How can a small protein grip a surface built largely from β-strands? This site on WD repeat-containing protein 55 homolog, from Neoptera, offers backbone groups that need hydrogen-bond partners, greasy side chains that need cover, and scattered charges. An 81-residue minibinder has to satisfy them together. All structures and binding effects here come from computation, not from experimental measurement.

Target: MKPFEVKEVHVYNLNGTSLSEKCVCEHLGPVTDCAFSPDGNYLVASDANRKVICYKVPEFEPAHNKEWGFHNARVNCVAWSPNSVQVASGSLDTTIIIWSVLHPAKHTIIKNAHPQSQITRLVWLDDETLVSVGQDCNTKIWDITPIS

Starting binder: QKFSKEDKEAVKKLLKAVKKNGEWYIIIIALPFPSKSQKDEYVSLIKKAFEKIVEKNGDKEEAEKALKILKRFIEDKLKSQ

Co-folded model of the target and the binder:
């Protein structure tokens, strides 16, 4: 049984008493995770086609023209830093990548973050501290240098 | 039929909402819509996930109004199957 095969992020706007479709954001592979930034200005979505896409709120258009696609396999999860500047993505390729909305052409790669194990969950404890969980049930803590 | 464990996790992971400038923006990623026998469980999962989001970002009265609208939307979608 395949829990997701949907390649679209459907965004709805609640205007007082009604719910209306604002937009449909298309991906080239099934969408695997999404998260609004804490400040409400961005939405990030990951997919099975190795991509992470960042959208502006409320327009839901790409926030920048840079491709966030350096993962080599399905991206499983995404998480925002509390200051809404950085995104962490975790993948079947055992890698964590850190992205920045302020410097979208730059990224930090943590190769083999969970050796021989896909990344299943990411949580930021603060703007410089990331926790990762692998399918191997290991939990790791990372000190993240902000991208500048 | 009840939702699989994977379907429940998918709803939790892909139902997101944010309040910006007094308005709610809600992501409902289209799962394969549930069968009629799964309707009550699907509605319950959506309500639980949305309540947590609204409690962080809004008041309880606003949450109840939003949940009524969301429930109606889901029920209308199930009728059109």
């Amino acid at each position: 049984m395949k829990p997701f095969e949907v390649k679209e992020v459907h965004v709805y706007n609640l205007n007082g008493t009604s719910l209306s479709e604002k937009c449909v954001c298309e991906h080239l592979g099934p969408v695997t995770d999404c998260a609004f930034s804490p400040d409400g200005n961005y939405l990030v979505a990951s997919d099975a086609n190795r991509k992470v896409i960042c959208y502006k709120v409320p327009e839901f258009e790409p926030a920048h023209n840079k491709e966030w696609g350096f993962h080599n396999a399905r991206v499983n999860c995404v998480a925002w830093s509390p200051n809404s500047v950085q995104v962490a993505s975790g993948s079947l390729d055992t890698t964590i990548i850190i992205w920045s909305v302020l410097h979208p052409a730059k990224h930090t790669i943590i190769k083999n973050a969970h050796p021989q194990s896909q990344i299943t969950r990411l949580v930021w404890l603060d703007d410089e501290t990331l926790v990762s969980v692998g399918q191997d049930c290991n939990t790791k803590i990372w000190d993240i240098t902000p991208i500048s | 039929q009840k939702f699989s464990k994977e379907d429940k996790e998918a709803v939790k992971k892909l139902l997101k909402a944010v309040k910006k400038n007094g308005e709610w923006y809600i992501i409902i990623i289209a799962l394969p819509f549930p069968s009629k026998s799964q309707k009550d469980e699907y509605v319950s999962l959506i309500k639980k996930a949305f309540e947590k989001i609204v409690e962080k970002n809004g008041d309880k009265e606003e949450a109840e109004k939003a949940l009524k609208i969301l429930k109606r939307f889901i029920e209308d979608k199930l009728k059109s199957q």

The starting design is the first lead. Each step makes its swaps together in the current lead, and residues belong to the binder unless marked as the target's.

Step 1. What do Lys16→Arg, Val18→Ser and Ile26→Arg do?

Prediction: They are expected to hurt badly, leaving no reliable pose. In the lead's first strand, Lys16 forms a salt bridge with target Asp33 and Val18 covers target Phe36. In the second, Ile26 pairs with the backbone of target Tyr12. Polar replacements may suit these greasy surroundings poorly.

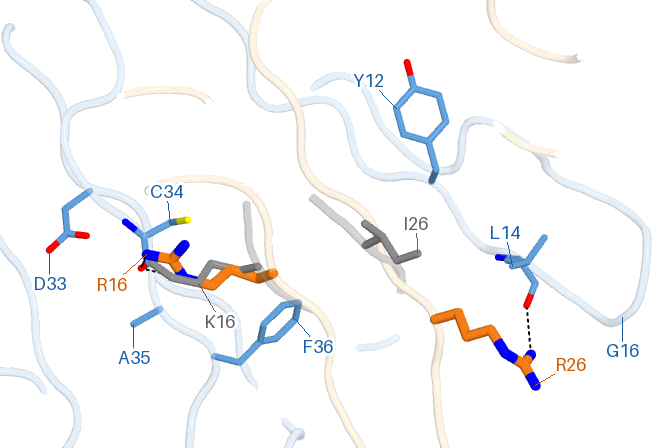
Lys16→Arg and Ile26→Arg near target Tyr12, Asp33 and Phe36, with old side chains gray, new ones orange and target residues blue. Here and below, any dashes link polar atoms that lie close in one sampled model; some don't hold up in repeat predictions, and the text doesn't count them.

Step 2. How do Lys20→Glu, Ile29→Met and Phe73→Ala fare?

Prediction: Binding is predicted to weaken greatly, and the pose is uncertain. Lys20 normally hydrogen-bonds to target Asn41, Ile29 touches target Val9, and third-helix Phe73 rests against target Tyr12 and Leu19. The charge reversal or the missing ring could be responsible.

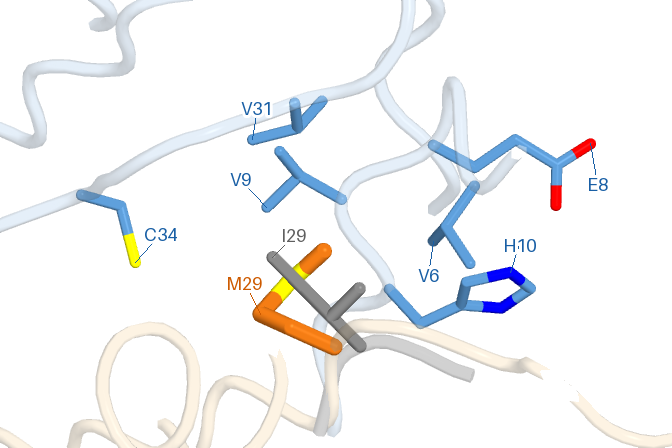
Ile29→Met near target Val6, Val9 and Val31.

Step 3. What about Tyr25→Met, Ile27→Val and Ala30→Pro?

Prediction: The swaps are predicted to be tolerated, with no clear gain, so the lead stays. Met25 gives up tyrosine's contacts with target Pro58 and Phe60. The shorter Val27 loses target Cys34 but still reaches target Val9, Phe36 and Leu43, while loop residue Pro30 adds target His10.

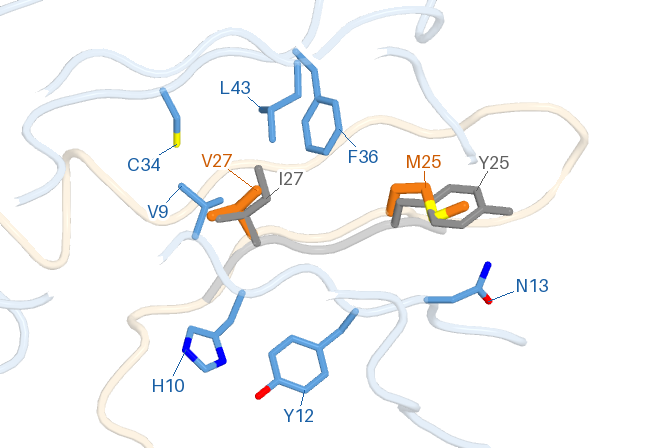
Tyr25→Met and Ile27→Val near target Asn13, Phe36 and Leu43.

Step 4. How does the second strand take Tyr25→Leu, Ile26→Val and Ile27→Phe?

Prediction: This variant is predicted to bind worse, with no dependable pose. All the new side chains are hydrophobic, so shape may matter. A rigid ring could crowd the space that Ile27 fills between target Val9, Phe36 and Leu43.

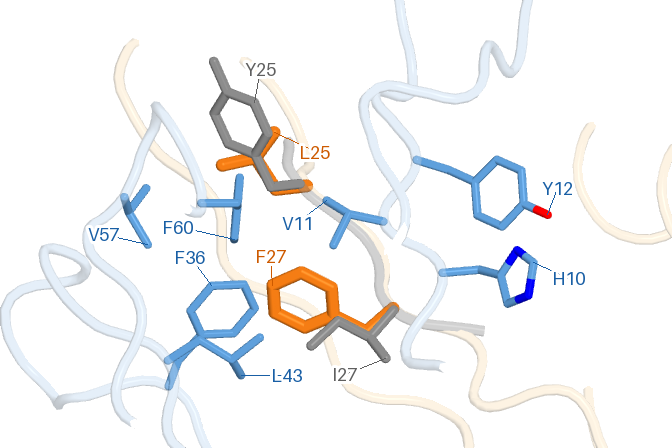
Ile27→Phe and Tyr25→Leu near target Phe36, Leu43 and Phe60.

Step 5. What follows from Ala10→Val, Lys20→Leu and Ile29→Phe?

Prediction: They are predicted to be harmless, but leave the lead in place. First-helix Val10 adds target Pro3, and Phe29 touches target Val6 instead of Val9. Leu20 still meets target Val57 but cannot hydrogen-bond to target Asn41, suggesting that this bond is dispensable.

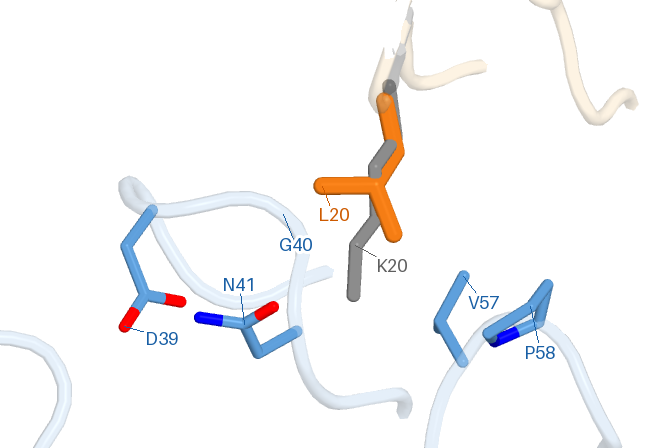
Lys20→Leu near target Gly40, Asn41 and Val57.

Step 6. How do Ala10→Gln, Ile29→Ala and Asn57→Ile perform?

Prediction: They are predicted to strengthen binding, and all enter the new lead. Gln10 stays against target Phe4, and Ile57 makes no lasting target contact. Ala29 leaves target Val9 and only grazes target Glu8 and Val31, while Leu14 gains target Val31. A smaller loop residue may let the first helix settle differently.

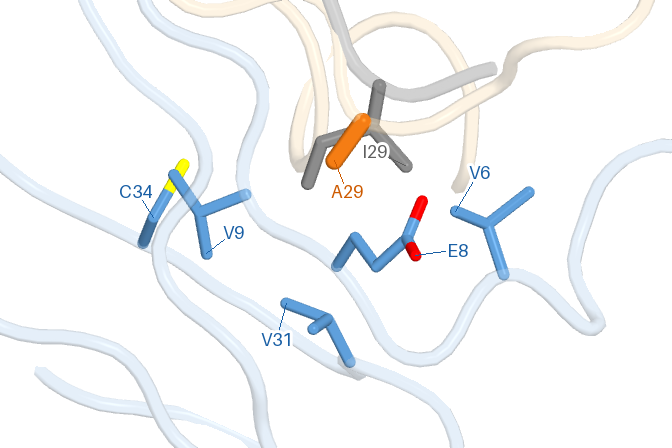
Ile29→Ala near target Glu8, Val9 and Val31.

Step 7. What happens with Ala17→Leu, Tyr25→Asp and Leu31→Pro?

Prediction: The set is predicted to be very damaging. Asp25 gains a salt bridge with target Lys22 but loses target Pro58, and Pro31 settles against target Phe4 and Val6. Leu17, like alanine, hardly reaches target Phe36. Its neighbor Lys16 loses its bonds to target Asp33 and Cys34, which may outweigh the new charge pair.

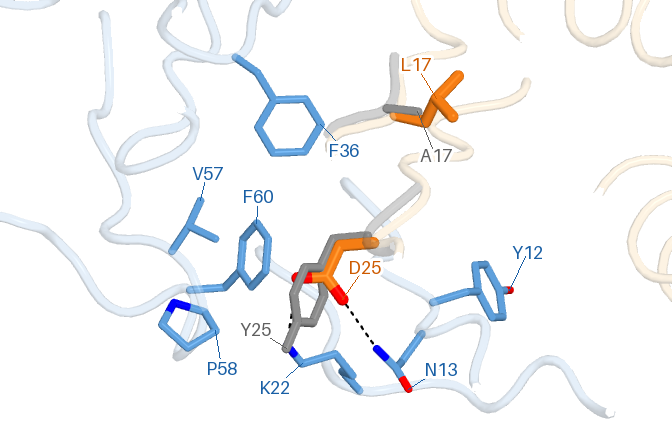
Tyr25→Asp and Ala17→Leu near target Lys22, Phe36 and Phe60.

Step 8. What do Asp7→Pro, Leu14→Tyr and Glu23→Asp bring?

Prediction: They are expected to hurt. In the first helix, Pro7 loses target Phe4, while Tyr14 hydrogen-bonds to the backbone of target Val31 and Thr32 but leaves target Asp33. The shorter Asp23 drops the hydrogen bond to target Asn13. Trp24 also slips off target Leu14, so the losses probably exceed the gains.

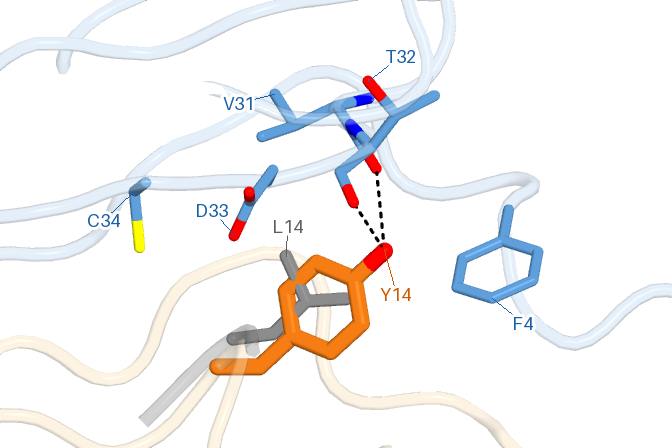
Leu14→Tyr near target Val31, Thr32 and Asp33.

Step 9. How about Ile26→Leu, Ala30→Pro and Leu31→Pro?

Prediction: This combination is predicted to be advantageous and becomes the current lead. Leu26 preserves backbone pairing with target Tyr12 while its side chain moves from target Leu14 to Leu19. The prolines make little or no target contact, so any benefit from them may come from stiffening the loop.

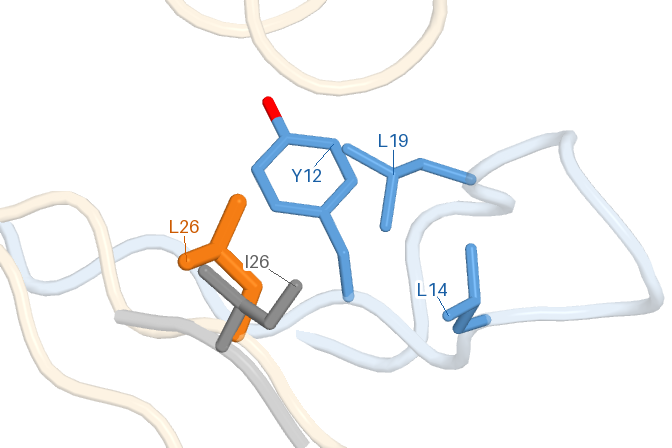
Ile26→Leu near target Tyr12, Leu14 and Leu19.

Step 10. What is the effect of Gln10→Ala, Leu26→Val and Pro30→Gly?

Prediction: The swaps are predicted to weaken binding. Val26 keeps the same partners as leucine, but Ala10 cannot make glutamine's hydrogen bond to the backbone of target Thr32. That loss, or a looser loop at Gly30, may explain the decline.

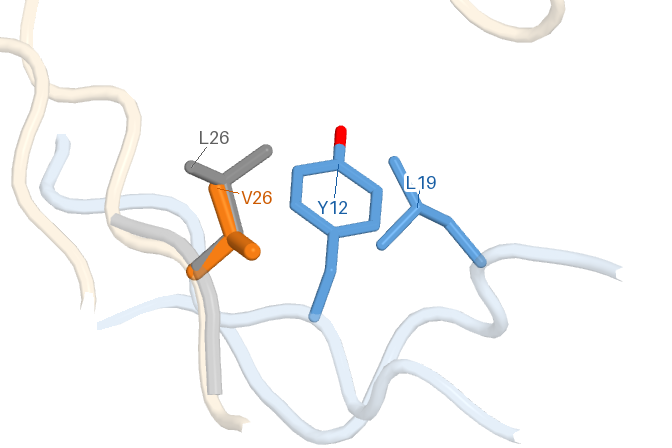
Leu26→Val near target Tyr12 and Leu19.

Step 11. Where do Trp24→Met, Ile27→Met and Ala29→Arg take the design?

Prediction: It is predicted to bind far worse. Met24 holds its strand pairing, while Met27 trades target Val11 and Leu43 for Cys34. Arg29 reaches the backbone of target Val31, but Gln10 and Lys13 lose their bonds to target Thr32 and Asn76. The long arginine may displace the first helix.

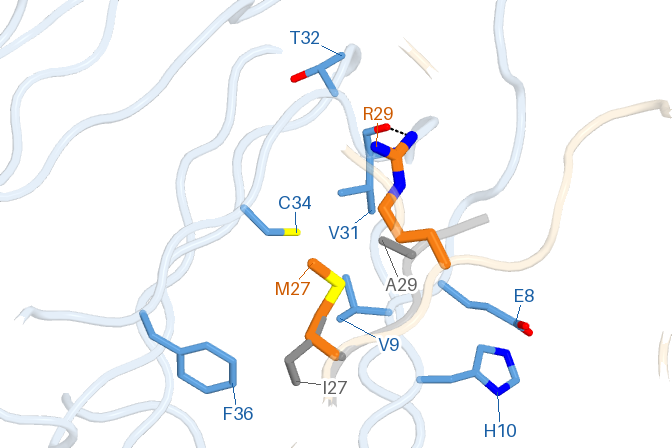
Ile27→Met and Ala29→Arg near target Val9, Val31 and Phe36.

Step 12. What comes of Ala17→Leu, Tyr25→Met and Arg72→Leu?

Prediction: They are predicted to be very harmful. Neither new leucine holds a target contact, and Met25 loses target Asn13 and Pro58. As in step 7, Leu17 coincides with Lys16 losing its hydrogen bond to target Cys34. Since Met25 was tolerated in step 3, bulk at position 17 is a likelier culprit.

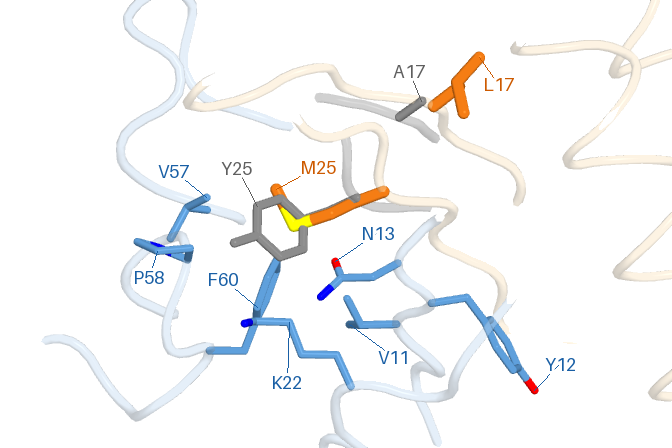
Tyr25→Met and Ala17→Leu near target Asn13, Lys22 and Phe60.

Step 13. How do Tyr25→Lys, Leu26→Arg and Lys36→Leu fare?

Prediction: A large loss of binding is predicted, with no trustworthy pose. Lys36 has no stable target contact to lose. The other swaps put positive charges where the lead covers target Phe60 and Leu19, and burying them is probably costly.

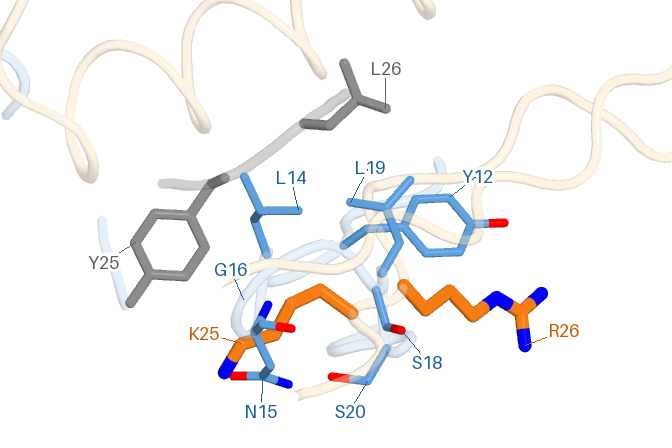
Leu26→Arg and Tyr25→Lys, laid onto the earlier design's pose near target Tyr12, Leu14 and Leu19.

Step 14. What about Lys16→Gln, Glu23→Pro and Glu51→Arg?

Prediction: These are expected to hurt severely, and the binder's placement is unclear. In the lead, the original residues hydrogen-bond to target Cys34, Asn13 and Leu19, respectively. Each swap puts a bond at risk, and proline may also distort the second strand.

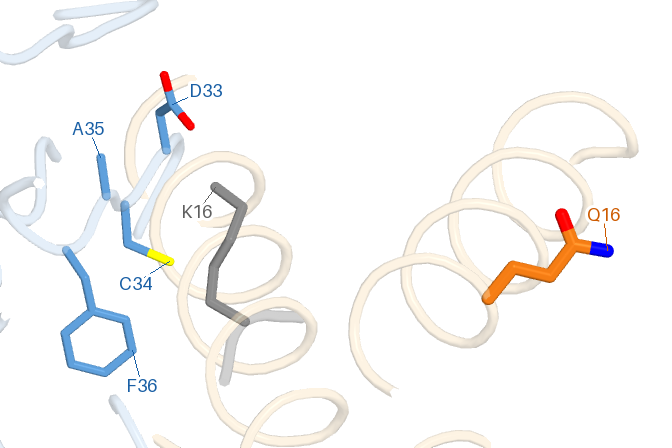
Lys16→Gln, laid onto the earlier design's pose near target Asp33, Cys34 and Phe36.

Step 15. What do Ile27→Val, Pro34→Leu and Lys68→Leu do?

Prediction: They are predicted to be helpful and are carried into the lead. Val27 retains only target Phe36, neither leucine steadily touches the target, and second-helix Val43 gains target His10. These contacts do not readily explain the improvement.

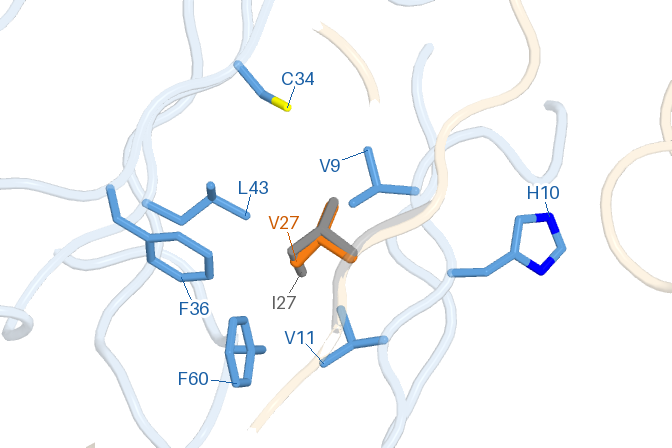
Ile27→Val near target Val9, Phe36 and Leu43.

Step 16. How do Leu14→Arg, Lys16→Gln and Pro32→Lys perform?

Prediction: Binding is predicted to weaken sharply. Arg14 and Gln16 both hydrogen-bond to the target's backbone, but Gln10 and Lys13 lose their own backbone partners. In the loop, Lys32 abandons proline's packing on target Pro30 and Thr32 and approaches target Arg74, where like charges probably repel.

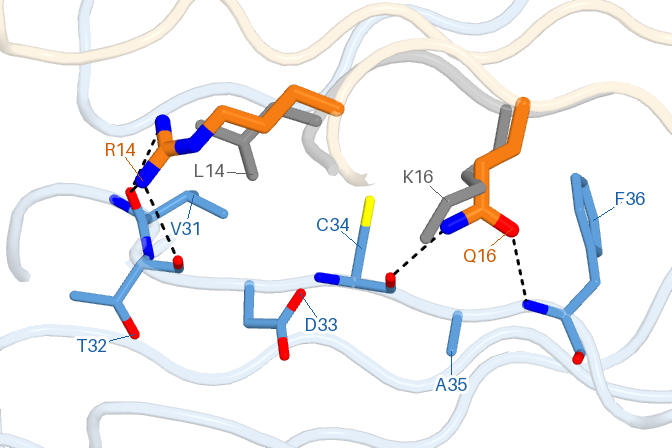
Leu14→Arg and Lys16→Gln near target Val31, Thr32 and Phe36.

The best design comes from step 15 and includes the swaps from steps 6 and 9. It has a confidently modelled interface and is predicted to bind far better than the start.

Final binder: QKFSKEDKEQVKKLLKAVKKNGEWYLVIAPPPFLSKSQKDEYVSLIKKAFEKIVEKIGDKEEAEKALLILKRFIEDKLKSQ

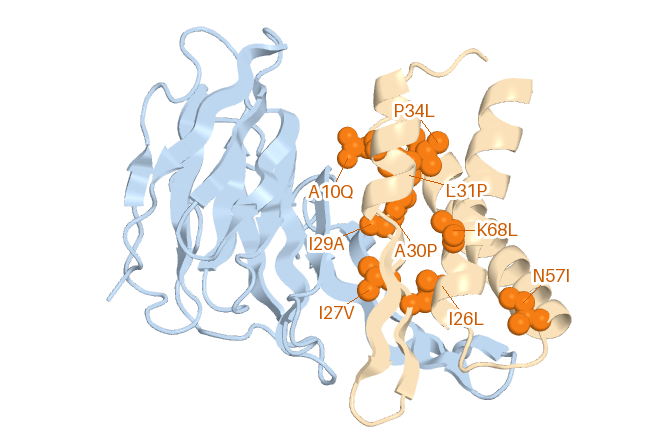
The whole final complex, with the target pale blue, the binder pale orange and side chains that differ from the start as orange spheres.

What does this target want? The predictions favor a strand whose positions 24, 26 and 28 pair with the backbone of target Leu14, Tyr12 and His10. They favor uncharged cover around it: Tyr25 on target Pro58 and Phe60, Leu26 on target Leu19, and compact hydrophobic residues at 18 and 27 on target Phe36. Leu14 covers target Val31, and Pro32 meets target Pro30.

Polar side chains complete the modelled grip, with Gln10, Lys13, Lys16 and Glu51 bonding to the backbone of target Thr32, Asn76, Cys34 and Leu19. Lys13 and Lys39 form salt bridges with target Asp33 and Glu8.

The predictions favor alanine at 17 and 29, and argue against charge at 25 or 26, a positive residue near target Arg74, and new hydrogen bonds that displace existing ones. Because the swaps always come in groups, each single-position preference remains an inference.